Side-chain changes in a minibinder against phosphoglycerate mutase

The starting design is a helical minibinder of 73 residues that lays its second helix, with part of its third, against a surface made mostly of loops on phosphoglycerate mutase from Flavobacteriales. Every structure and every verdict on binding here comes from computation, not from experiment.

Target sequence: MKKFLLLFVFAFAFLTSCTSNETTTYYLIRHAEKDRTNGTNRNPNLNKKGQERAKKWADHFKNIHLDAIYSTNYNRTLQTATPTAESKNLEIIKYNPRKMYDSIFQQETKGKTVLVVGHSNTTPAFVNKILGEKKYKDIDDNDNASLYTVTITGDKKNCNIIKVD

Starting binder sequence: MSLEEEMVEVLESAESMHEFDNLLDNAEDSLIFYIEEVLELNGEDPEIEARLDRMYQRIMARLYRLRDERRRQ

In silico complex, binder last:
């Protein structure tokens, strides 16, 4: 009887700890510079400049807490995320670029600070889906340095963009 | 409208060669994302993989022809 009462008390306490004033933070970037020397390669690696930029991203996040890192399942996006993932001792969670910001992702990231690595078209589309409006267009092909920061507290959503060079 | 025709329409709307090349990269990425989703949903089926590869090659050949025609103008 006491063991069942304790389980009931734990479940009840669990229900009373729900709060909606937490902040969710998304850092969203396009993959770094890809190897363009083989046009038929559907999954190119980063080139040398891209490898250096992936390290620059890790340096940028060095003093920023991350709870998780999400990436599409392509060489260029995974390699962009890898130096940051290694420095944070985090695994990279794969997501489907055709199912961005779904209910499972929202539930898993609520109240967390996460990095999301995508592509010149999908990264701004991901941001737009978070915001619920078509605010940002595709990233220019020569731009591998833009950082989108989206914060959500309750119903309040904000996004800003900086360049990290 | 099919994915292919949508991609062609977007490319034909480009106002410069720079914009065209950007849209071409994005079109290829979108086609690859579609193919990988279909493969994920259907498992490792070599017949489906072969059909998707033929579709990829056909569509990309068409898009590259559009690029080459535009570069000549």
């Amino acid at each position: 009887m006491k063991k069942f009462l304790l389980l009931f008390v734990f479940a009840f306490a669990f229900l009373t700890s729900c709060t909606s004033n937490e902040t969710t933070t998304y850092y969203l970037i396009r993959h770094a510079e890809k190897d363009r020397t083989n046009g038929t390669n559907r999954n190119p690696n980063l080139n040398k400049k891209g490898q250096e930029r992936a390290k620059k991203w890790a340096d940028h996040f060095k003093n920023i807490h991350l709870d998780a890192i999400y990436s599409t399942n392509y060489n260029r996006t995974l390699q962009t995320a890898t130096p940051t993932a290694e420095s944070k001792n985090l695994e990279i969670i794969k997501y489907n670029p055709r199912k961005m910001y779904d209910s499972i992702f929202q539930q898993e990231t609520k109240g967390k600070t996460v990095l999301v690595v995508g592509h010149s078209n999908t990264t701004p589309a991901f941001v737009n889906k978070i915001l619920g409006e078509k605010k940002y267009k595709d990233i220019d092909d020569n731009d591998n340095a833009s950082l989108y920061t989206v914060t959500i507290t309750g119903d309040k959503k904000n996004c800003n963009i900086i360049k990290v060079d | 409208m099919s994915l292919e025709e949508e991609m062609v329409e977007v490319l034909e709307s480009a106002e410069s060669m720079h914009e065209f090349d950007n849209l071409l990269d994005n079109a290829e990425d979108s086609l690859i994302f579609y193919i990988e989703e279909v493969l994920e949903l259907n498992g490792e089926d070599p017949e489906i993989e072969a059909r998707l590869d033929r579709m990829y090659q056909r569509i990309m050949a068409r898009l590259y022809r559009l690029r080459d025609e535009r570069r000549r103008q």

Along the binder's second helix, His18, Asn22 and Asn26 face the target's acidic loop around Asp138, Asp140 and Asp141. Binder residues Asp25, Asp29 and Glu37 form salt bridges with the target's Lys34, Arg76 and Arg98, respectively, and the binder's Phe33 lies among the target's Tyr74, Pro97, Arg98, His119 and Thr122. From the binder's third helix, Asp53 and Tyr56 reach the target's Arg42. Each variant makes a change in the binder and is compared with the reference, the best design up to that point.

Asn26Ser, in the second helix, is predicted to be helpful. The asparagine hydrogen-bonds to the target's Ser120 and Asp138 and rests against Asn121. Serine keeps the bond to Asp138 and the contact with Asn121, to which it adds a backbone hydrogen bond. The binder's Asp25 now bonds to Ser120 and forms a salt bridge with the target's Arg30, while its Glu37 loses a hydrogen bond to the target's Asn96. The smaller polar side chain may let the helix settle more snugly. This variant becomes the reference.

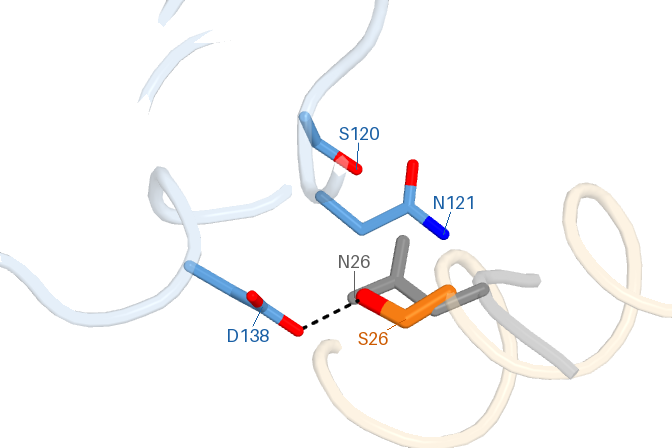
Asn26Ser beside Ser120, Asn121 and Asp138, with the old side chain in gray, the new one in orange and target residues in blue, as in all the close-ups. Throughout, dashed lines are the polar contacts of just the one model drawn; the text follows the consensus of the predictions, so the two can differ.

With His18Glu, further toward the start of that helix, predicted affinity falls sharply. Histidine hydrogen-bonds to the target's Asp140, whereas glutamate loses that bond and lies near the like charge of the target's Asp143. Neighboring contacts rearrange: the binder's Asn22 leaves Asp140 for Arg30, and its Asp25 loses Ser120. Repulsion from the acidic loop is the likely cause, and His18 stays.

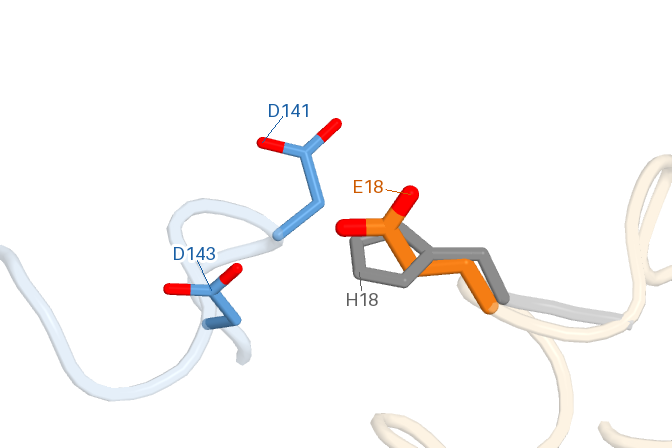
His18Glu near the target's Asp141 and Asp143, with the old binder superimposed on the new pose.

Arg54Glu, in the third helix, is predicted to be harmless, though it offers no gain. Neither side chain makes a lasting contact with the target, which probably explains why even a reversal of charge is tolerated. The reference keeps its arginine.

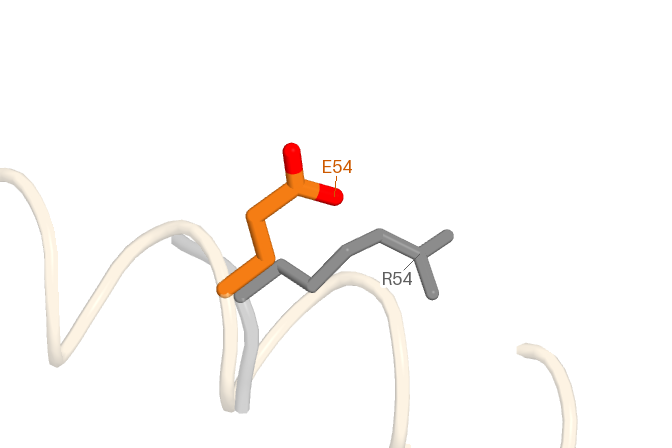
Arg54Glu, with no target residue near enough to be drawn.

Phe33Asp, in the second helix, is expected to hurt badly. Phenylalanine fills the site lined by the target's Tyr74, Pro97, Arg98, His119 and Thr122. With aspartate, the model cannot place the binder reliably, so no new contacts can be described. A short, charged group is presumably a poor substitute for a broad nonpolar ring.

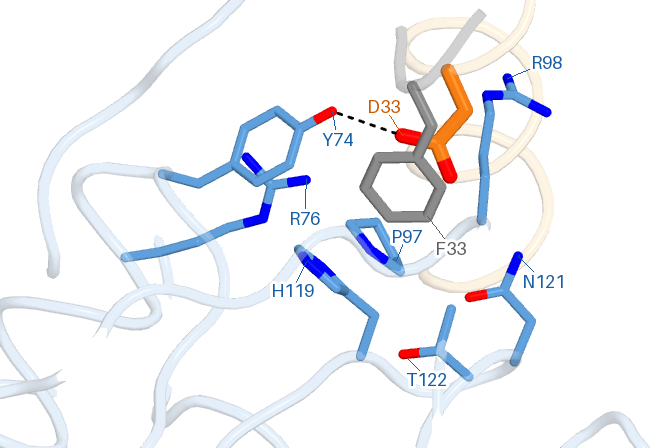
Phe33Asp amid the target's Tyr74, Arg76, Pro97, Arg98, His119, Asn121 and Thr122.

Phe33Tyr is much less likely to bind than the reference, by the model. Tyrosine touches the same target residues as phenylalanine and adds hydrogen bonds to His119 and Asn121, while the binder's Gln57 loses its bond to the backbone of the target's Thr40. These contacts do not account for so large a drop. The hydroxyl may crowd the site, or cost more to strip of water than its bonds repay. Extra hydrogen bonds need not improve a design.

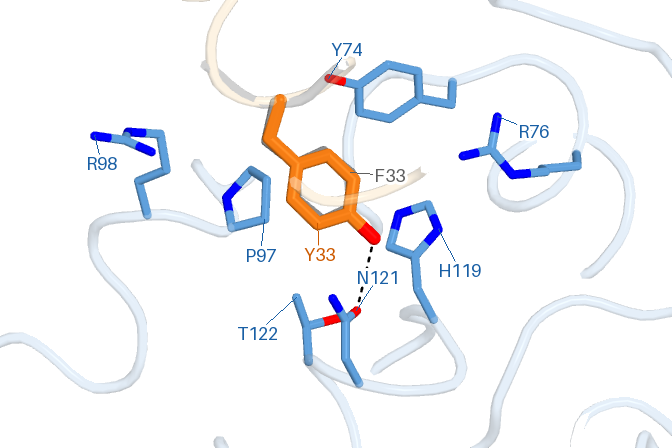
Phe33Tyr among target residues that include Tyr74, His119, Asn121 and Thr122.

Tyr56Gln, in the third helix, underperforms in silico. The tyrosine lies against the target's Thr40 and Arg42. Glutamine still touches Arg42 and hydrogen-bonds to it, but no longer covers Thr40, and the binder's Gln57 also loses its hold on that threonine. The new bond apparently cannot replace the breadth of the ring.

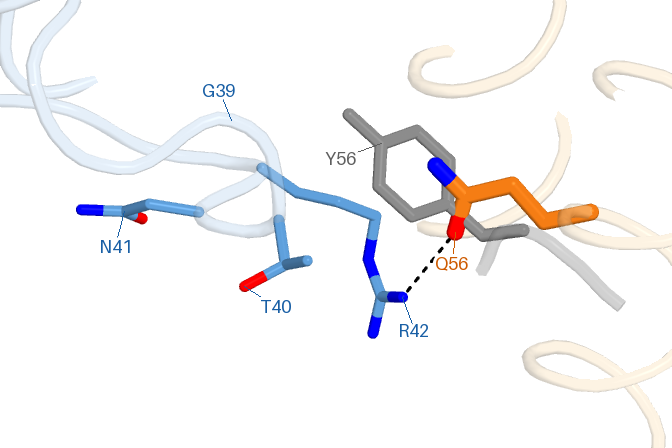
Tyr56Gln next to the target's Gly39, Thr40, Asn41 and Arg42.

Phe33Met is predicted to be very harmful. In place of the ring's contacts with the target's Tyr74, Pro97 and their neighbors, there is no trustworthy arrangement of the complex to inspect. Methionine is nonpolar and fairly large, but it is flexible and lacks a flat face, so hydrophobicity alone seems insufficient here.

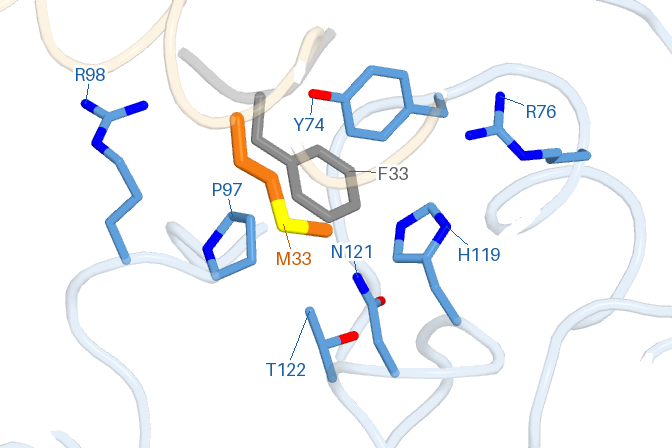
Phe33Met with the target's Tyr74, Pro97, Arg98, His119 and nearby residues.

Glu37Met, one turn further along the second helix, lowers predicted affinity. Glutamate both lies along the target's Arg98 and forms a salt bridge with it, and methionine keeps only the packing. The binder's Phe33 loses contact with Arg98 too. New salt bridges from binder Glu40 to Arg98 and from binder Glu28 to the target's Lys34 do not make up the difference. An acid at position 37 may help hold the arginine against the phenylalanine.

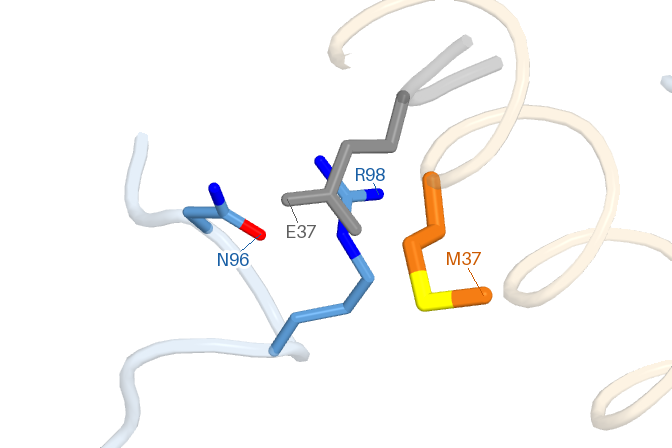
Glu37Met beside the target's Asn96 and Arg98.

Ser30His, also in the second helix, is expected to hurt. Serine hydrogen-bonds to the target's Asn121, while histidine only grazes Asn121 and Arg98. The backbone bond between the binder's Ser26 and Asn121 disappears as well. The bulkier side chain probably disturbs the close approach that the two serines allow.

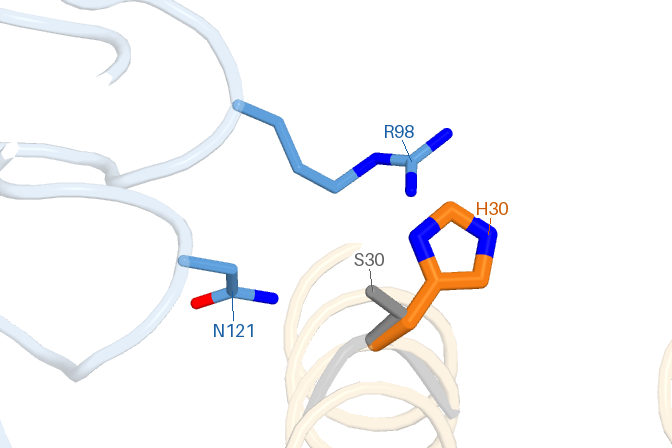
Ser30His near the target's Arg98 and Asn121.

Phe33Leu underperforms by a wide margin in silico. As with aspartate and methionine, the binder's position becomes too uncertain to read contacts from. Branched leucine presumably cannot reproduce the ring's fit between the target's Tyr74, Pro97 and His119. Together with the tyrosine result, this suggests a site that selects for both shape and a nonpolar ring tip, and Phe33 is retained.

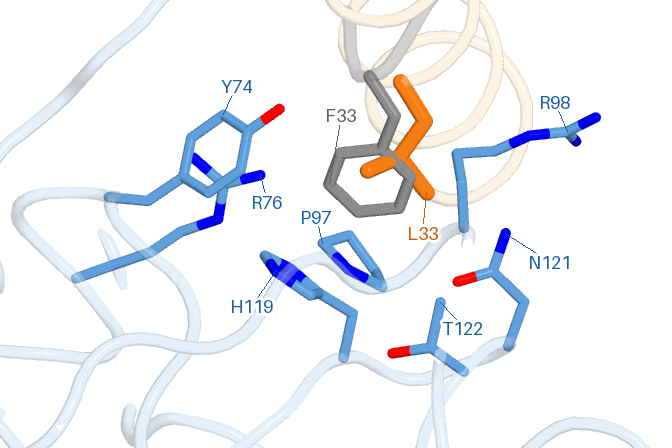
Phe33Leu shown with target residues including Tyr74, Pro97, Arg98 and His119.

Tyr56Met makes the binder less likely to bind, by the model. Methionine maintains the contact with the target's Arg42 but gives up Thr40, and the binder's Gln57 again loses its bond to the Thr40 backbone. A nonpolar chain thus shows much the same shortfall as polar glutamine, which points to the ring's size and shape.

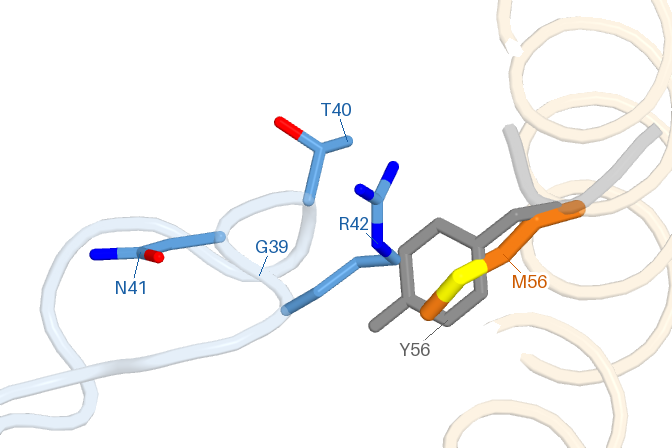
Tyr56Met alongside the target's loop from Gly39 to Arg42.

Ile35Asp, in the second helix, is predicted to be harmful. Isoleucine rests against the target's Arg42, and aspartate turns that contact into a salt bridge. However, the binder's Glu36 and Glu49 both lose their own bridges to the same arginine. The added acid appears to compete for a partner that is already well served, while removing a nonpolar surface.

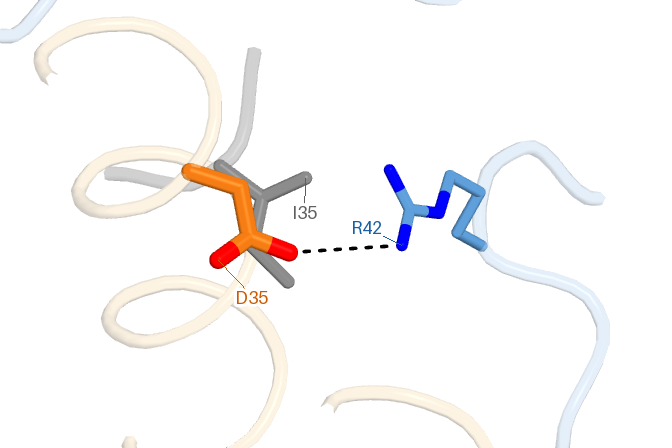
Ile35Asp beside the target's Arg42.

Tyr64Asn, late in the third helix, leaves predicted affinity about the same. Tyrosine lies against the target's Gly39, which asparagine only brushes. The aromatic ring therefore seems to give little net benefit at this edge of the interface. The change is not carried forward.

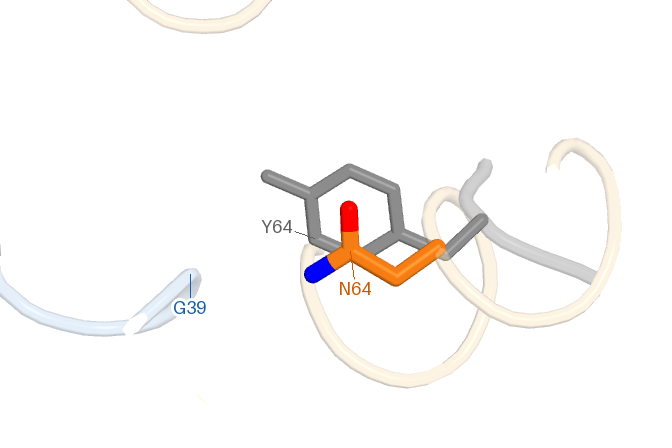
Tyr64Asn near the target's Gly39.

Tyr56Ala is expected to hurt. Alanine loses the target's Thr40 and scarcely reaches Arg42. The binder's Ile35 also loses contact with Arg42, and its Gln57 loses the Thr40 backbone bond. All three replacements at position 56 give up Thr40 and that bond, suggesting that tyrosine helps seat this target loop against the binder.

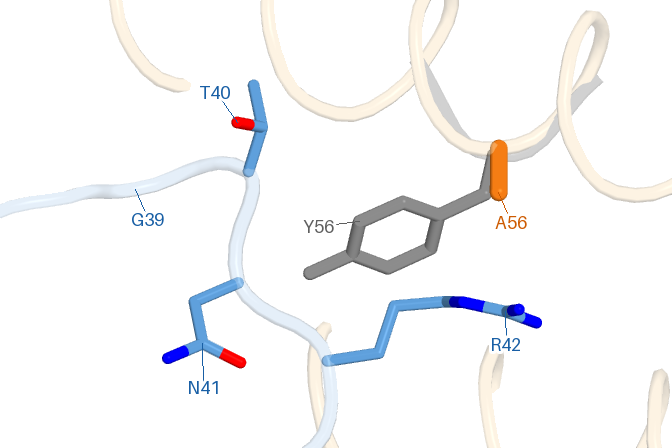
Tyr56Ala facing the target's Gly39, Thr40, Asn41 and Arg42.

Tyr64Leu outperforms the reference in silico. Leucine keeps the packing against the target's Gly39, and the binder's Gln57 gains a further hydrogen bond to Thr40. Binder Glu28 also pairs with the target's Lys34, and binder Asp29 meets His119, but both contacts appear with Glu37Met and Tyr56Ala too, so they cannot be the whole explanation. Leucine may fit the loop more comfortably than tyrosine while supplying the contact that asparagine largely lacks. The new reference carries Ser26 and Leu64.

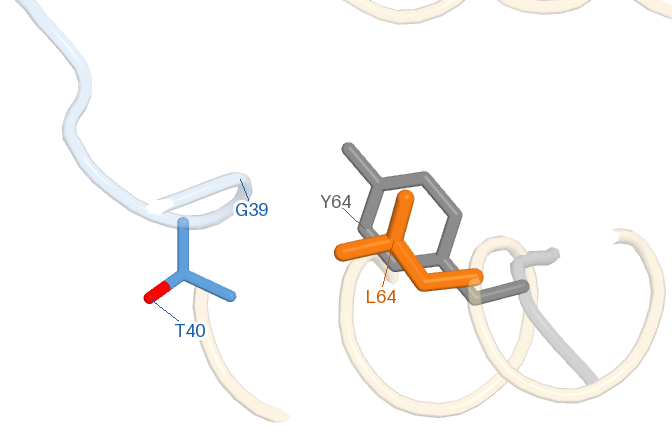
Tyr64Leu next to the target's Gly39 and Thr40.

With Glu28Arg, in the second helix, predicted affinity falls. The salt bridge to the target's Lys34 gives way to two positive charges lying close together. Arginine does touch the target's Gly39 and hydrogen-bond to its backbone, but the binder's His18 and Asp29 lose their packing against Asp140 and His119, respectively. Trading attraction for repulsion plausibly outweighs the new bond, and Glu28 stays.

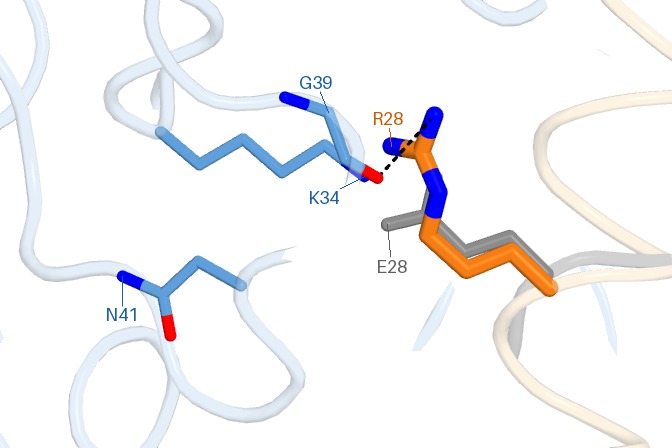
Glu28Arg with the target's Lys34, Gly39 and Asn41.

Glu36Asp, later in the same helix, is expected to help. Glutamate forms a salt bridge with the target's Arg42 and lies against Tyr74. Aspartate preserves both interactions and adds a hydrogen bond to Tyr74. Being one methylene shorter, it seems to put its carboxylate where it can serve both partners, with less flexibility to lose on binding. Asp36 joins Ser26 and Leu64 in the reference.

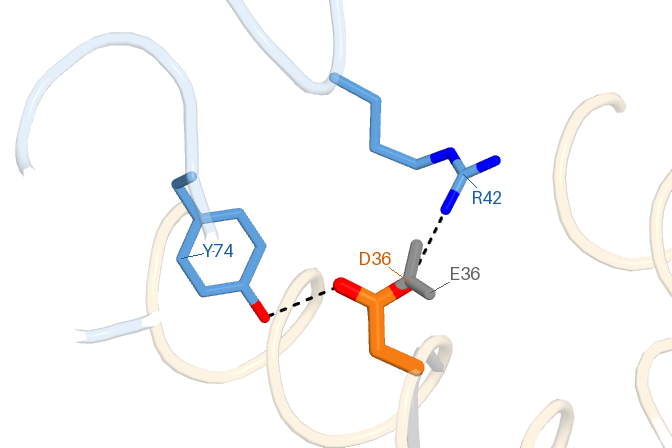
Glu36Asp with the target's Arg42 and Tyr74.

Ile32Val, in the second helix, is predicted to be harmless but no improvement. Valine touches the target's Arg42 and Tyr74 just as isoleucine does, so the extra carbon appears to matter little. The reference keeps Ile32.

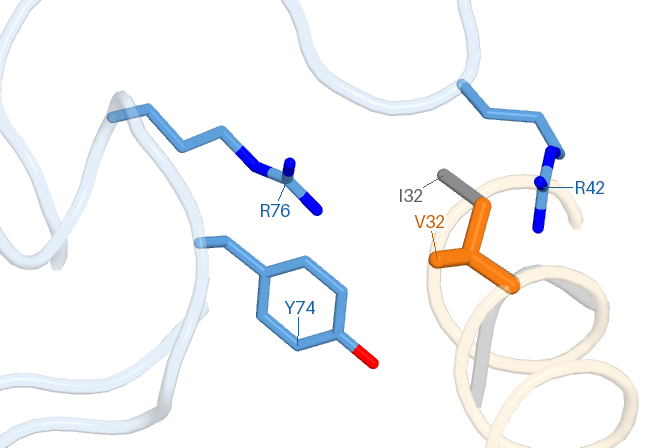
Ile32Val near the target's Arg42, Tyr74 and Arg76.

The best design overall combines Asn26Ser, Tyr64Leu and Glu36Asp. It far outperforms the starting design in silico, and its interface is modelled with confidence.

Final binder sequence: MSLEEEMVEVLESAESMHEFDNLLDSAEDSLIFYIDEVLELNGEDPEIEARLDRMYQRIMARLLRLRDERRRQ

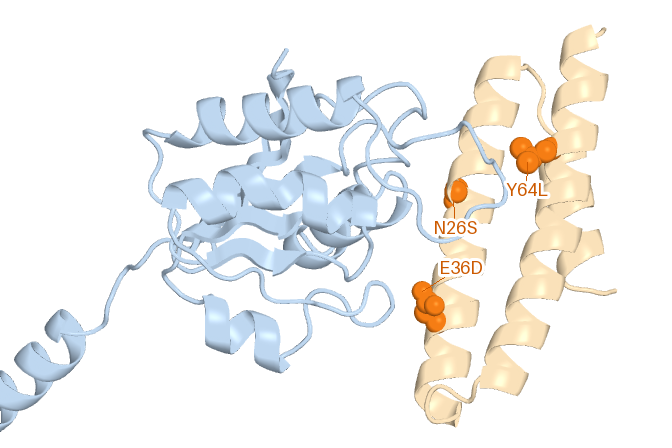
The final complex, with the target in pale blue, the binder in pale orange and the side chains that differ from the start as orange spheres.

For this target, the predictions favor a binder anchored by phenylalanine at position 33, in the site formed by the target's Tyr74, Pro97, Arg98, His119 and Thr122. They also favor His18 facing the acidic loop, small serines at positions 26 and 30 near the target's Asp138 and Asn121, and acids facing its basic residues: Glu28 for Lys34, Glu37 for Arg98, and the short Asp36 for Arg42 and neighboring Tyr74. Binder residues Asp25, Asp29, Glu49 and Asp53 also form salt bridges in the final model, although none was varied.

Around the target's loop from Gly39 to Arg42, the predictions favor broad or nonpolar side chains: tyrosine at binder position 56, isoleucine at 35, isoleucine or valine at 32, and leucine at 64. Position 54 tolerates either charge. They argue against an acid at 18, a positive charge at 28, bulk at 30, a further acid at 35, loss of the charge at 37, a smaller side chain at 56, and every tested replacement of Phe33, even tyrosine.